User: The target is a STAS domain-containing protein from unclassified Acidobacteriota: MTNIGIKERRVEGVTILDADGQGRICLRFGASTVPLPKAVQSLLEEGQNHILLNLAGVTYIDADGLLELVSTWITLNENGGQIKVVHLTPKLRELMANTKVLTLFEVYENESQAVDSFGNCTFATAQ

The starting binder is a nanobody: EVQLVESGGGTVQPGGSLRLSCEVSGTDWDILIMGWDRQAPGKQRELVATISSNGRIKYADSVKGRFAISRDKDKNTVYLEMNNLKPEDTAVYYCDVHTFSRDRLLLWHSWGQGTQVTVSS

The predicted pose of the binder on its target:
């Protein structure tokens, strides 16, 4: 499979993006291919600013896909939103660590914990 | 062209402290991740600490509780405060930076020449 498919659902004010697939590049909504940064921009315009990316079904992402994740993080961060990750596979964690991209993301081991994290206090950074 | 100016290395006794700094200039791309790697003689380069543009921090397990990374956003400068230094901390320390262009969809990695830290009894 050369693309990663995404299914959207909502839980307690959090938009969960369930990613499934292997390979390069475009994250896809339904039958259409929409780059993840563009999809997230549309979600922001609809008022959805708490995004949880579920990567349980993804063991590999290519360089373009990784850069789209970075661009997505920047888009949300600049527009008052947040993106967090749940179920990061060991292989994908290694890739993100080796490229230092892992530093950008809060990663959770289960969905309930991740969803609850959006309702808690904002962590003060760079103290 | 991205330029990194490192300072603060030197020789200290075990238990001592040093503060490294690295100023980044020469780019109008987003400075997304700043950090420090180190390489001891005969060993592979390893991550020490990173800090993202919104302040999220990661440390290697071997330095947690002893080292603190911070940045000054106004000066594009990253610091590594190293306390309770041990002989195994002896290494060349490299400042690095990841810059990003959304227009080009590129993540660029730059690093300095390194600064020597020696912890000797």
């Amino acid at each position: 499979m050369t693309n990663i498919g995404i299914k959207e659902r909502r839980v307690e004010g959090v938009t969960i993006l369930d990613a499934d697939g292997q390979g390069r590049i475009c994250l896809r909504f339904g039958a259409s291919t929409v780059p993840l940064p563009k999809a997230v921009q549309s979600l922001l315009e609809e008022g959805q600013n708490h995004i949880l990316l579920n990567l349980a079904g993804v063991t590999y992402i290519d360089a373009d896909g990784l850069l789209e994740l970075v661009s997505t993080w920047i888009t949300l961060n600049e527009n008052g939103g947040q993106i967090k990750v749940v179920h990061l596979t060991p292989k994908l964690r290694e890739l993100m660590a080796n490229t230092k991209v892992l530093t950008l993301f809060e990663v959770y081991e289960n969905e309930s914990q991740a969803v609850d994290s959006f309702g808690n206090c904002t962590f003060a950074t760079a103290q | 062209e991205v330029q990194l100016v490192e300072s603060g290395g030197g020789t200290v006794q075990p238990g001592g402290s040093l503060r490294l700094s690295c100023e980044v200039s020469g780019t109008d791309w987003d400075i997304l991740i700043m950090g420090w790697d180190r390489q001891a003689p005969g060993k592979q380069r390893e991550l020490v600490a990173t800090i993202s543009s919104n302040g999220r921090i990661k440390y290697a397990d071997s330095v947690k509780g002893r080292f603190a990374i911070s940045r000054d956003k106004d000066k594009n400068t990253v610091y590594l405060e190293m306390n309770n230094l041990k002989p195994e901390d002896t290494a060349v320390y490299y400042c690095d930076v990841h810059t990003f262009s959304r227009d080009r969809l590129l993540l660029w990695h730059s690093w300095g020449q390194g600064t020597q830290v020696t912890v000797s009894s």

Where do they meet?

Advisor: The site is mostly helical, spanning target residues L67 to E78 and A97 to E106. Binder D37 and D96 form salt bridges with target K100. All structures and outcomes here are computed, with no experiment behind them.

User: Each substitution is in the binder, and its contact partners are the target's. What about S53->A and R56->A in CDR2, with L107->Y in CDR3?

Advisor: R56 hydrogen-bonds to the backbone of T103 and F105; the other two make glancing contacts. Computed binding goes down. Y107 gains packing and a hydrogen bond to T99's backbone, but A56 loses contact, and binder T50 loses its bond to T103. The losses probably outweigh the gain.

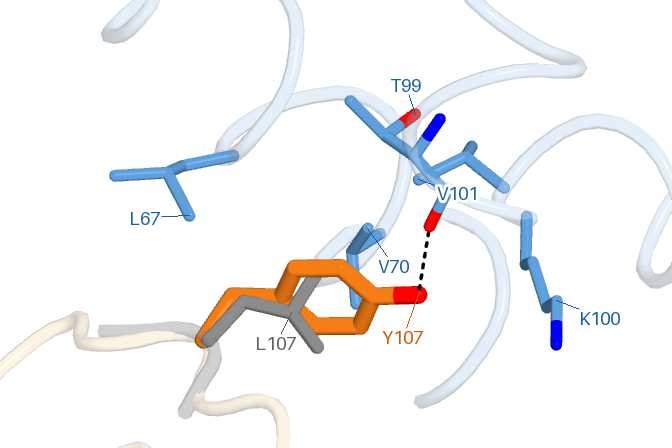
L107->Y near target L67, T99 and V101, with the old side chain gray, the new orange and target residues blue. Only one of the repeated predictions is pictured each time, with dashes for its possible hydrogen bonds; the description keeps to bonds found in a majority of the models.

User: And L32->W in CDR1, G55->T in CDR2 and R102->Q in CDR3?

Advisor: L32 rests against I74 and L104, G55 has no lasting partner, and R102 touches I74 and pairs with E78. The calculation strongly disfavors this candidate. No reliable pose emerges; tryptophan may be too bulky here.

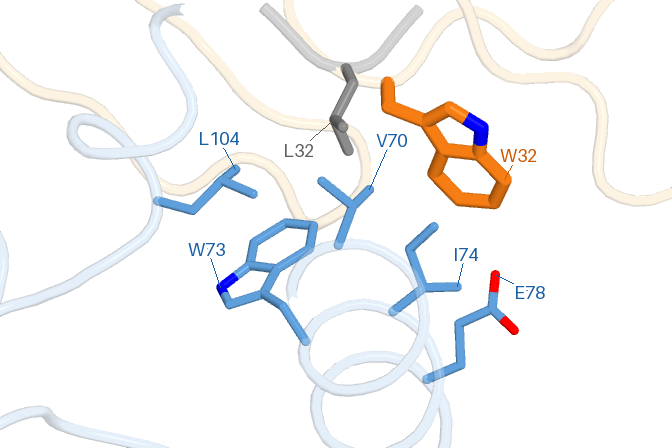
L32->W near target I74 and L104.

User: What about I33->V in CDR1, with I51->L and R56->V in CDR2?

Advisor: I33 lies against K100 and L104, I51 grazes T103, and R56 holds the target's backbone. Computed binding drops sharply. The placement is uncertain, perhaps because valine cannot replace arginine's hydrogen bonds.

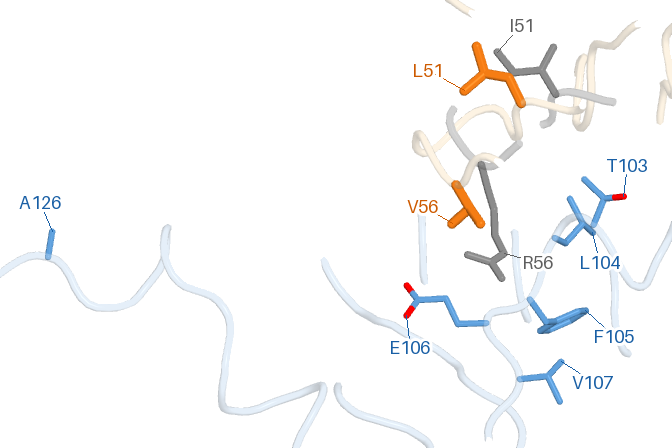
R56->V and I51->L near target T103 and F105.

User: G55->E with R102->Y?

Advisor: G55 is unengaged, while R102 has its salt bridge to E78. The pair is disfavored. Without a dependable structure, contacts cannot explain why.

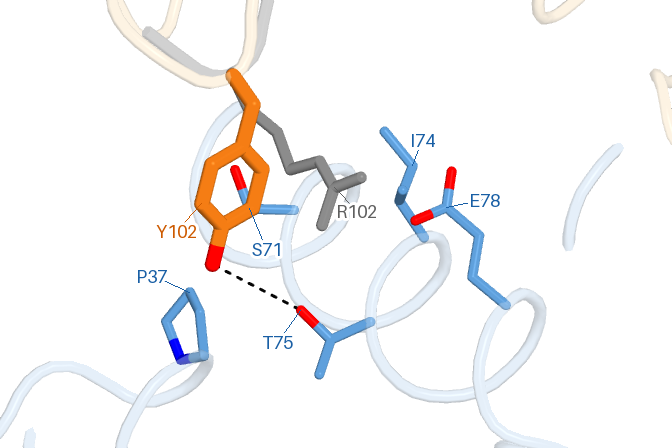
R102->Y near target I74 and E78.

User: How about G55->K, R56->G and R102->T?

Advisor: These replace the idle glycine and the arginines that reach F105 and E78. Computed binding falls steeply. The model finds no convincing arrangement, possibly because polar contacts go at both ends of the site.

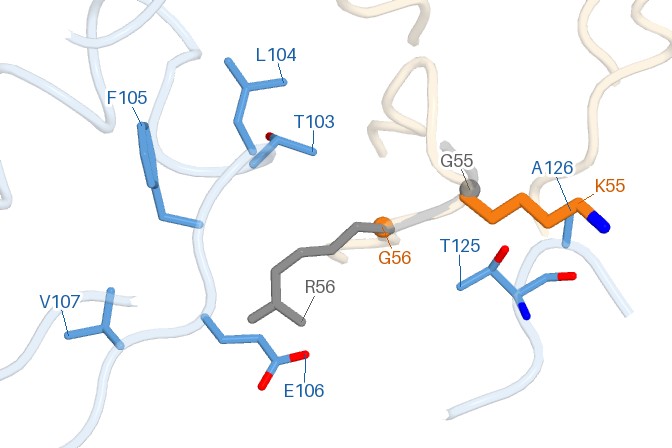
R56->G and G55->K, overlaid on the earlier pose, near target F105 and E106.

User: S53->D and G55->L, with F100->M in CDR3?

Advisor: S53 brushes W73, G55 has no partner, and F100 covers V70, S71 and I74. This candidate is heavily disfavored. Its geometry is unresolved, but that helix may prefer an aromatic ring to flexible methionine.

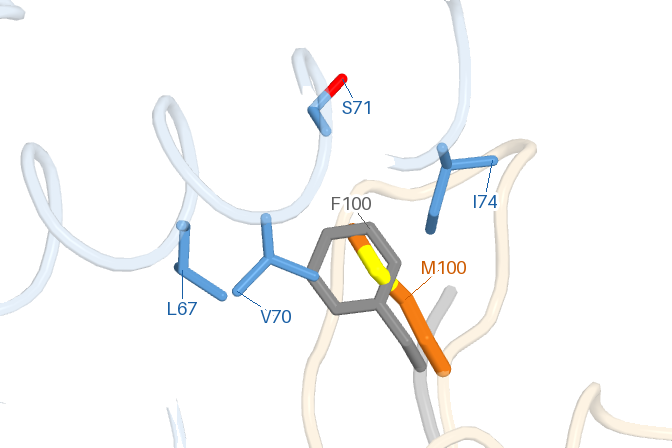
F100->M near target V70, S71 and I74.

User: What about F100->Y and L105->V, both in CDR3?

Advisor: F100 sits on that same patch, and L105 leans on L67. Computed binding goes up, making this the running best. Y100 still meets V70 and I74 and adds a hydrogen bond to S71, while V105 only skims the surface. The new hydroxyl plausibly helps, though neither substitution is tested alone.

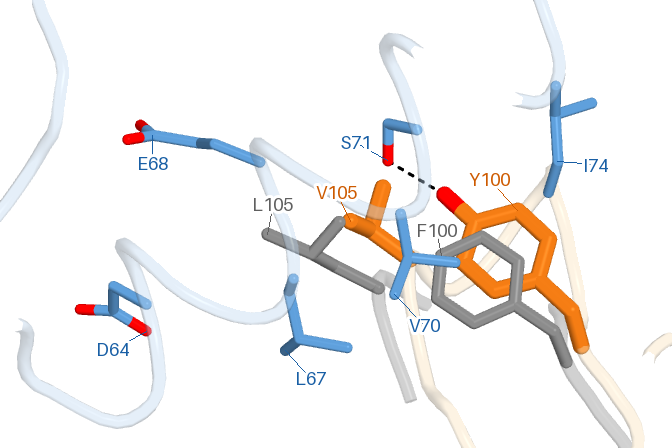
F100->Y and L105->V near target L67, S71 and I74.

User: From there, S52->N and N54->R in CDR2, with L106->D in CDR3?

Advisor: N54 touches W73 and hydrogen-bonds to N77; S52 and L106 make only light contact. The calculation strongly disfavors the set. No pose is trustworthy; arginine may be too long for asparagine's place.

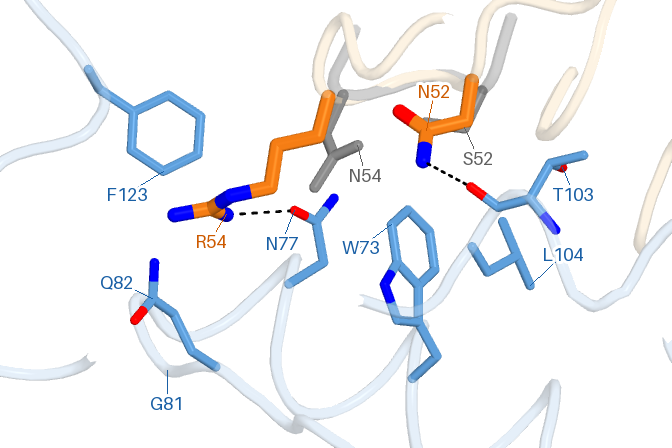
N54->R and S52->N near target W73, N77 and T103.

User: L106->R and L107->Q?

Advisor: Both leucines graze L67, and L107 also brushes V70 and V101. Computed binding goes far down. The complex is poorly defined, but polar side chains probably suit this hydrophobic patch badly.

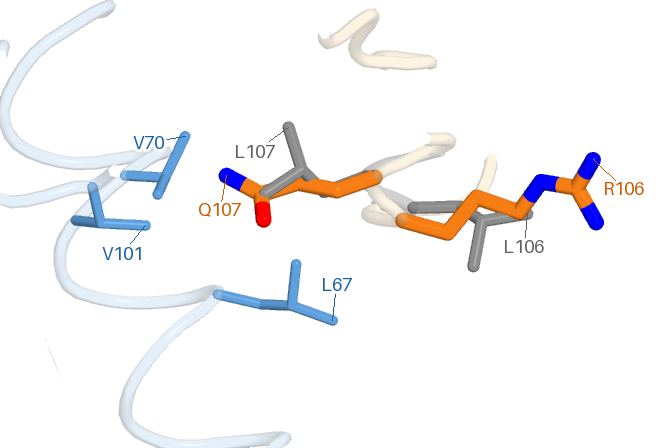
L107->Q and L106->R near target L67, V70 and V101.

User: What about K58->S in CDR2, with H98->Y and R102->N in CDR3?

Advisor: K58 lies along L102 and T103, H98 contacts K100 and bonds to T99's backbone, and R102 pairs with E78. Computed binding is about level, so the running best stays. Y98 keeps the backbone bond, S58 loosens and N102 loses contact. Gains elsewhere, including a backbone hydrogen bond from binder R104 to S71, may compensate, so the salt bridge looks dispensable.

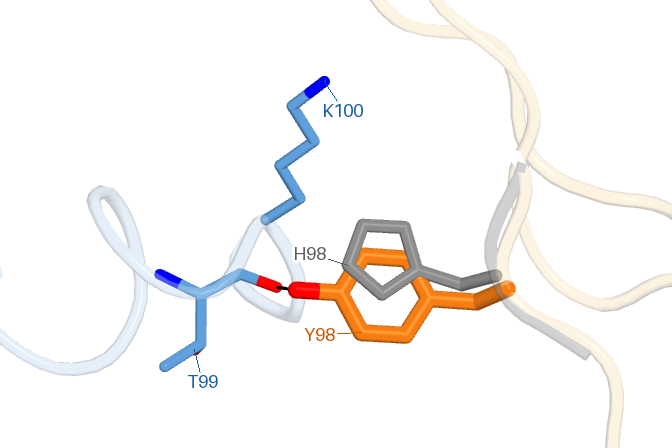
H98->Y near target T99 and K100.

User: I51->T, N54->K and R102->Y?

Advisor: I51 skims T103, N54 bonds to N77, and R102 reaches E78. This combination is strongly disfavored. It has no credible placement; losing the short amide at binder position 54 is one possible cause.

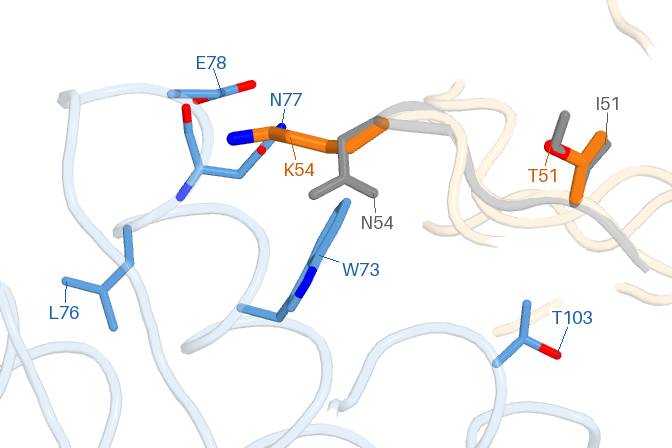
N54->K and I51->T, overlaid on the earlier pose, near target W73, N77 and T103.

User: And N54->T and R102->G, with H109->N in CDR3?

Advisor: N54 and R102 engage N77 and E78, while H109 just reaches K100. Computed binding declines. T54 stays against W73 without bonding to N77, the E78 salt bridge disappears, and binder H98 loses its bond to T99. Together, these polar losses may explain it.

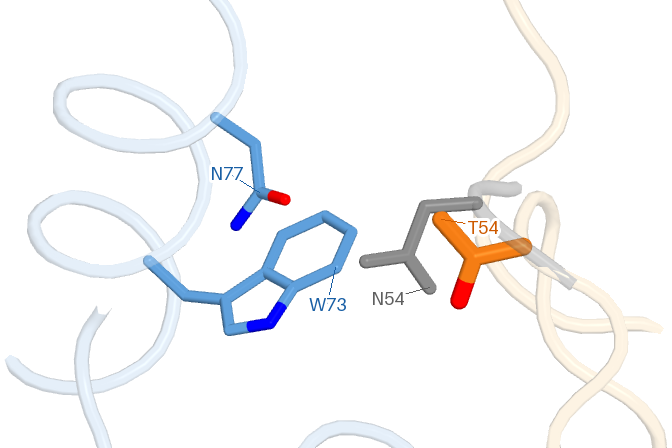
N54->T near target W73 and N77.

User: What of I33->R, Y100->T and, in CDR2, T50->R?

Advisor: I33 meets T103 and L104, Y100 bonds to S71, and T50 touches K100 and bonds to T103. The calculation disfavors this by a wide margin. The pose is uncertain, but two arginines near target K100 could bring crowding and repulsion.

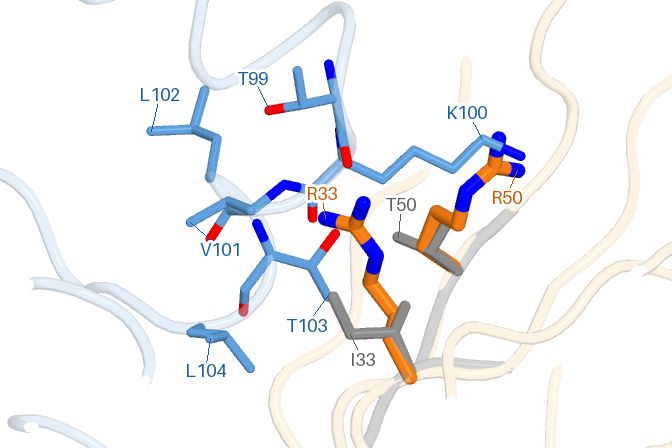
I33->R and T50->R, overlaid on the earlier pose, near target K100 and T103.

User: S53->I, K58->I and R102->Y?

Advisor: S53 brushes W73, K58 lines L102 and T103, and R102 pairs with E78. The calculation favors this candidate, which becomes the running best. I53 now packs against W73, I58 keeps lysine's partners, and Y102 rests on I74. Added hydrophobic contact probably helps. R102->Y also appears in two disfavored candidates, so its companions evidently matter.

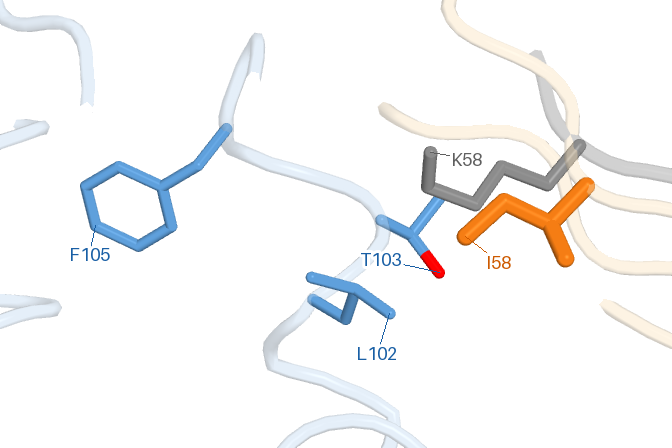
K58->I near target L102 and T103.

User: On that background, L32->G, Y100->H and L106->F?

Advisor: L32 and Y100 both contact I74, Y100 also meets V70 and S71, and L106 grazes L67. Computed binding plunges. No clear pose results, possibly because the smaller residues leave target I74 uncovered.

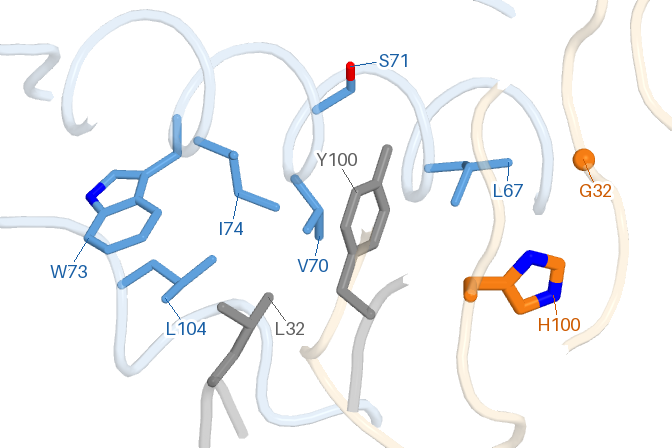
Y100->H and L32->G near target V70, S71 and I74.

User: D30->L in CDR1, with H98->V and W108->A in CDR3?

Advisor: D30 sits near the similarly negative E78, H98 touches K100, and W108 has no stable partner. Computed binding rises, and all three enter the running best. V98 keeps the K100 contact, L30 and A108 make no steady contact, and binder L107 and H109 settle against L67 and K100 respectively. Relief of charge repulsion may contribute alongside this repacking.

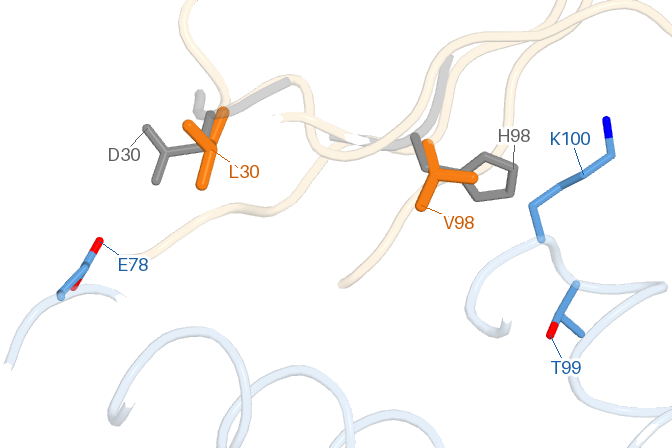
H98->V and D30->L near target E78 and K100.

User: What about S52->Y, Y102->R and L106->M?

Advisor: S52 now sits against T103, Y102 contacts I74 and hydrogen-bonds to E78, and L106 skims L67. These substitutions are strongly disfavored. The structure is unreliable, though tyrosine may not fit in serine's space.

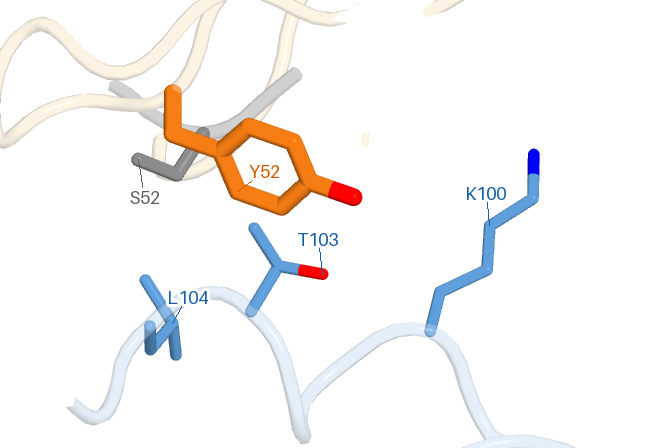
S52->Y near target K100, T103 and L104.

User: Which design is best overall, and what does this target want?

Advisor: The best carries D30->L, S53->I, K58->I, H98->V, F100->Y, R102->Y, L105->V and W108->A. Its computed binding is far above the start's, with a moderately confident interface. Its sequence is: EVQLVESGGGTVQPGGSLRLSCEVSGTDWLILIMGWDRQAPGKQRELVATISINGRIIYADSVKGRFAISRDKDKNTVYLEMNNLKPEDTAVYYCDVVTYSYDRVLLAHSWGQGTQVTVSS

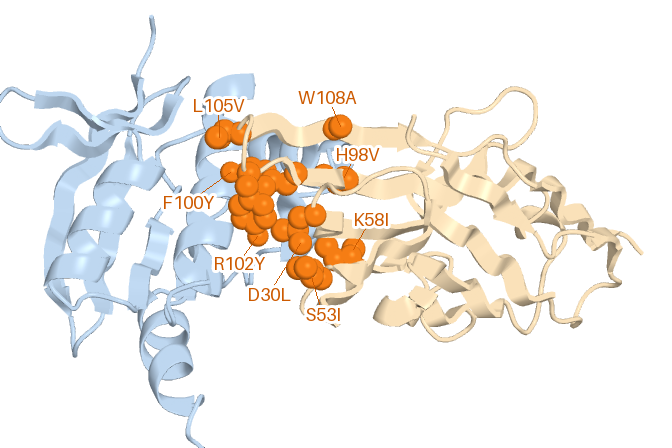
The final complex, with the target pale blue, the binder pale orange and side chains differing from the start as orange spheres.

The predictions favor aromatic rings with hydroxyls at binder positions 100 and 102, covering target I74 and bonding to S71 and E78. They favor hydrophobic side chains around these: binder L32 on I74, I33 on L104, I53 on W73, I58 on L102, and V105 and L107 on L67.

The favored designs also retain their polar anchors: binder D37 and D96 for target K100, T50 for T103, N54 for N77, and R56 for the backbone of T103 and F105.

The predictions argue against replacing binder N54 or R56, adding bulk at 50 or 52, putting charge at 106, or leaving an acid near target E78. Because every candidate combines substitutions, each of these positional preferences remains an inference.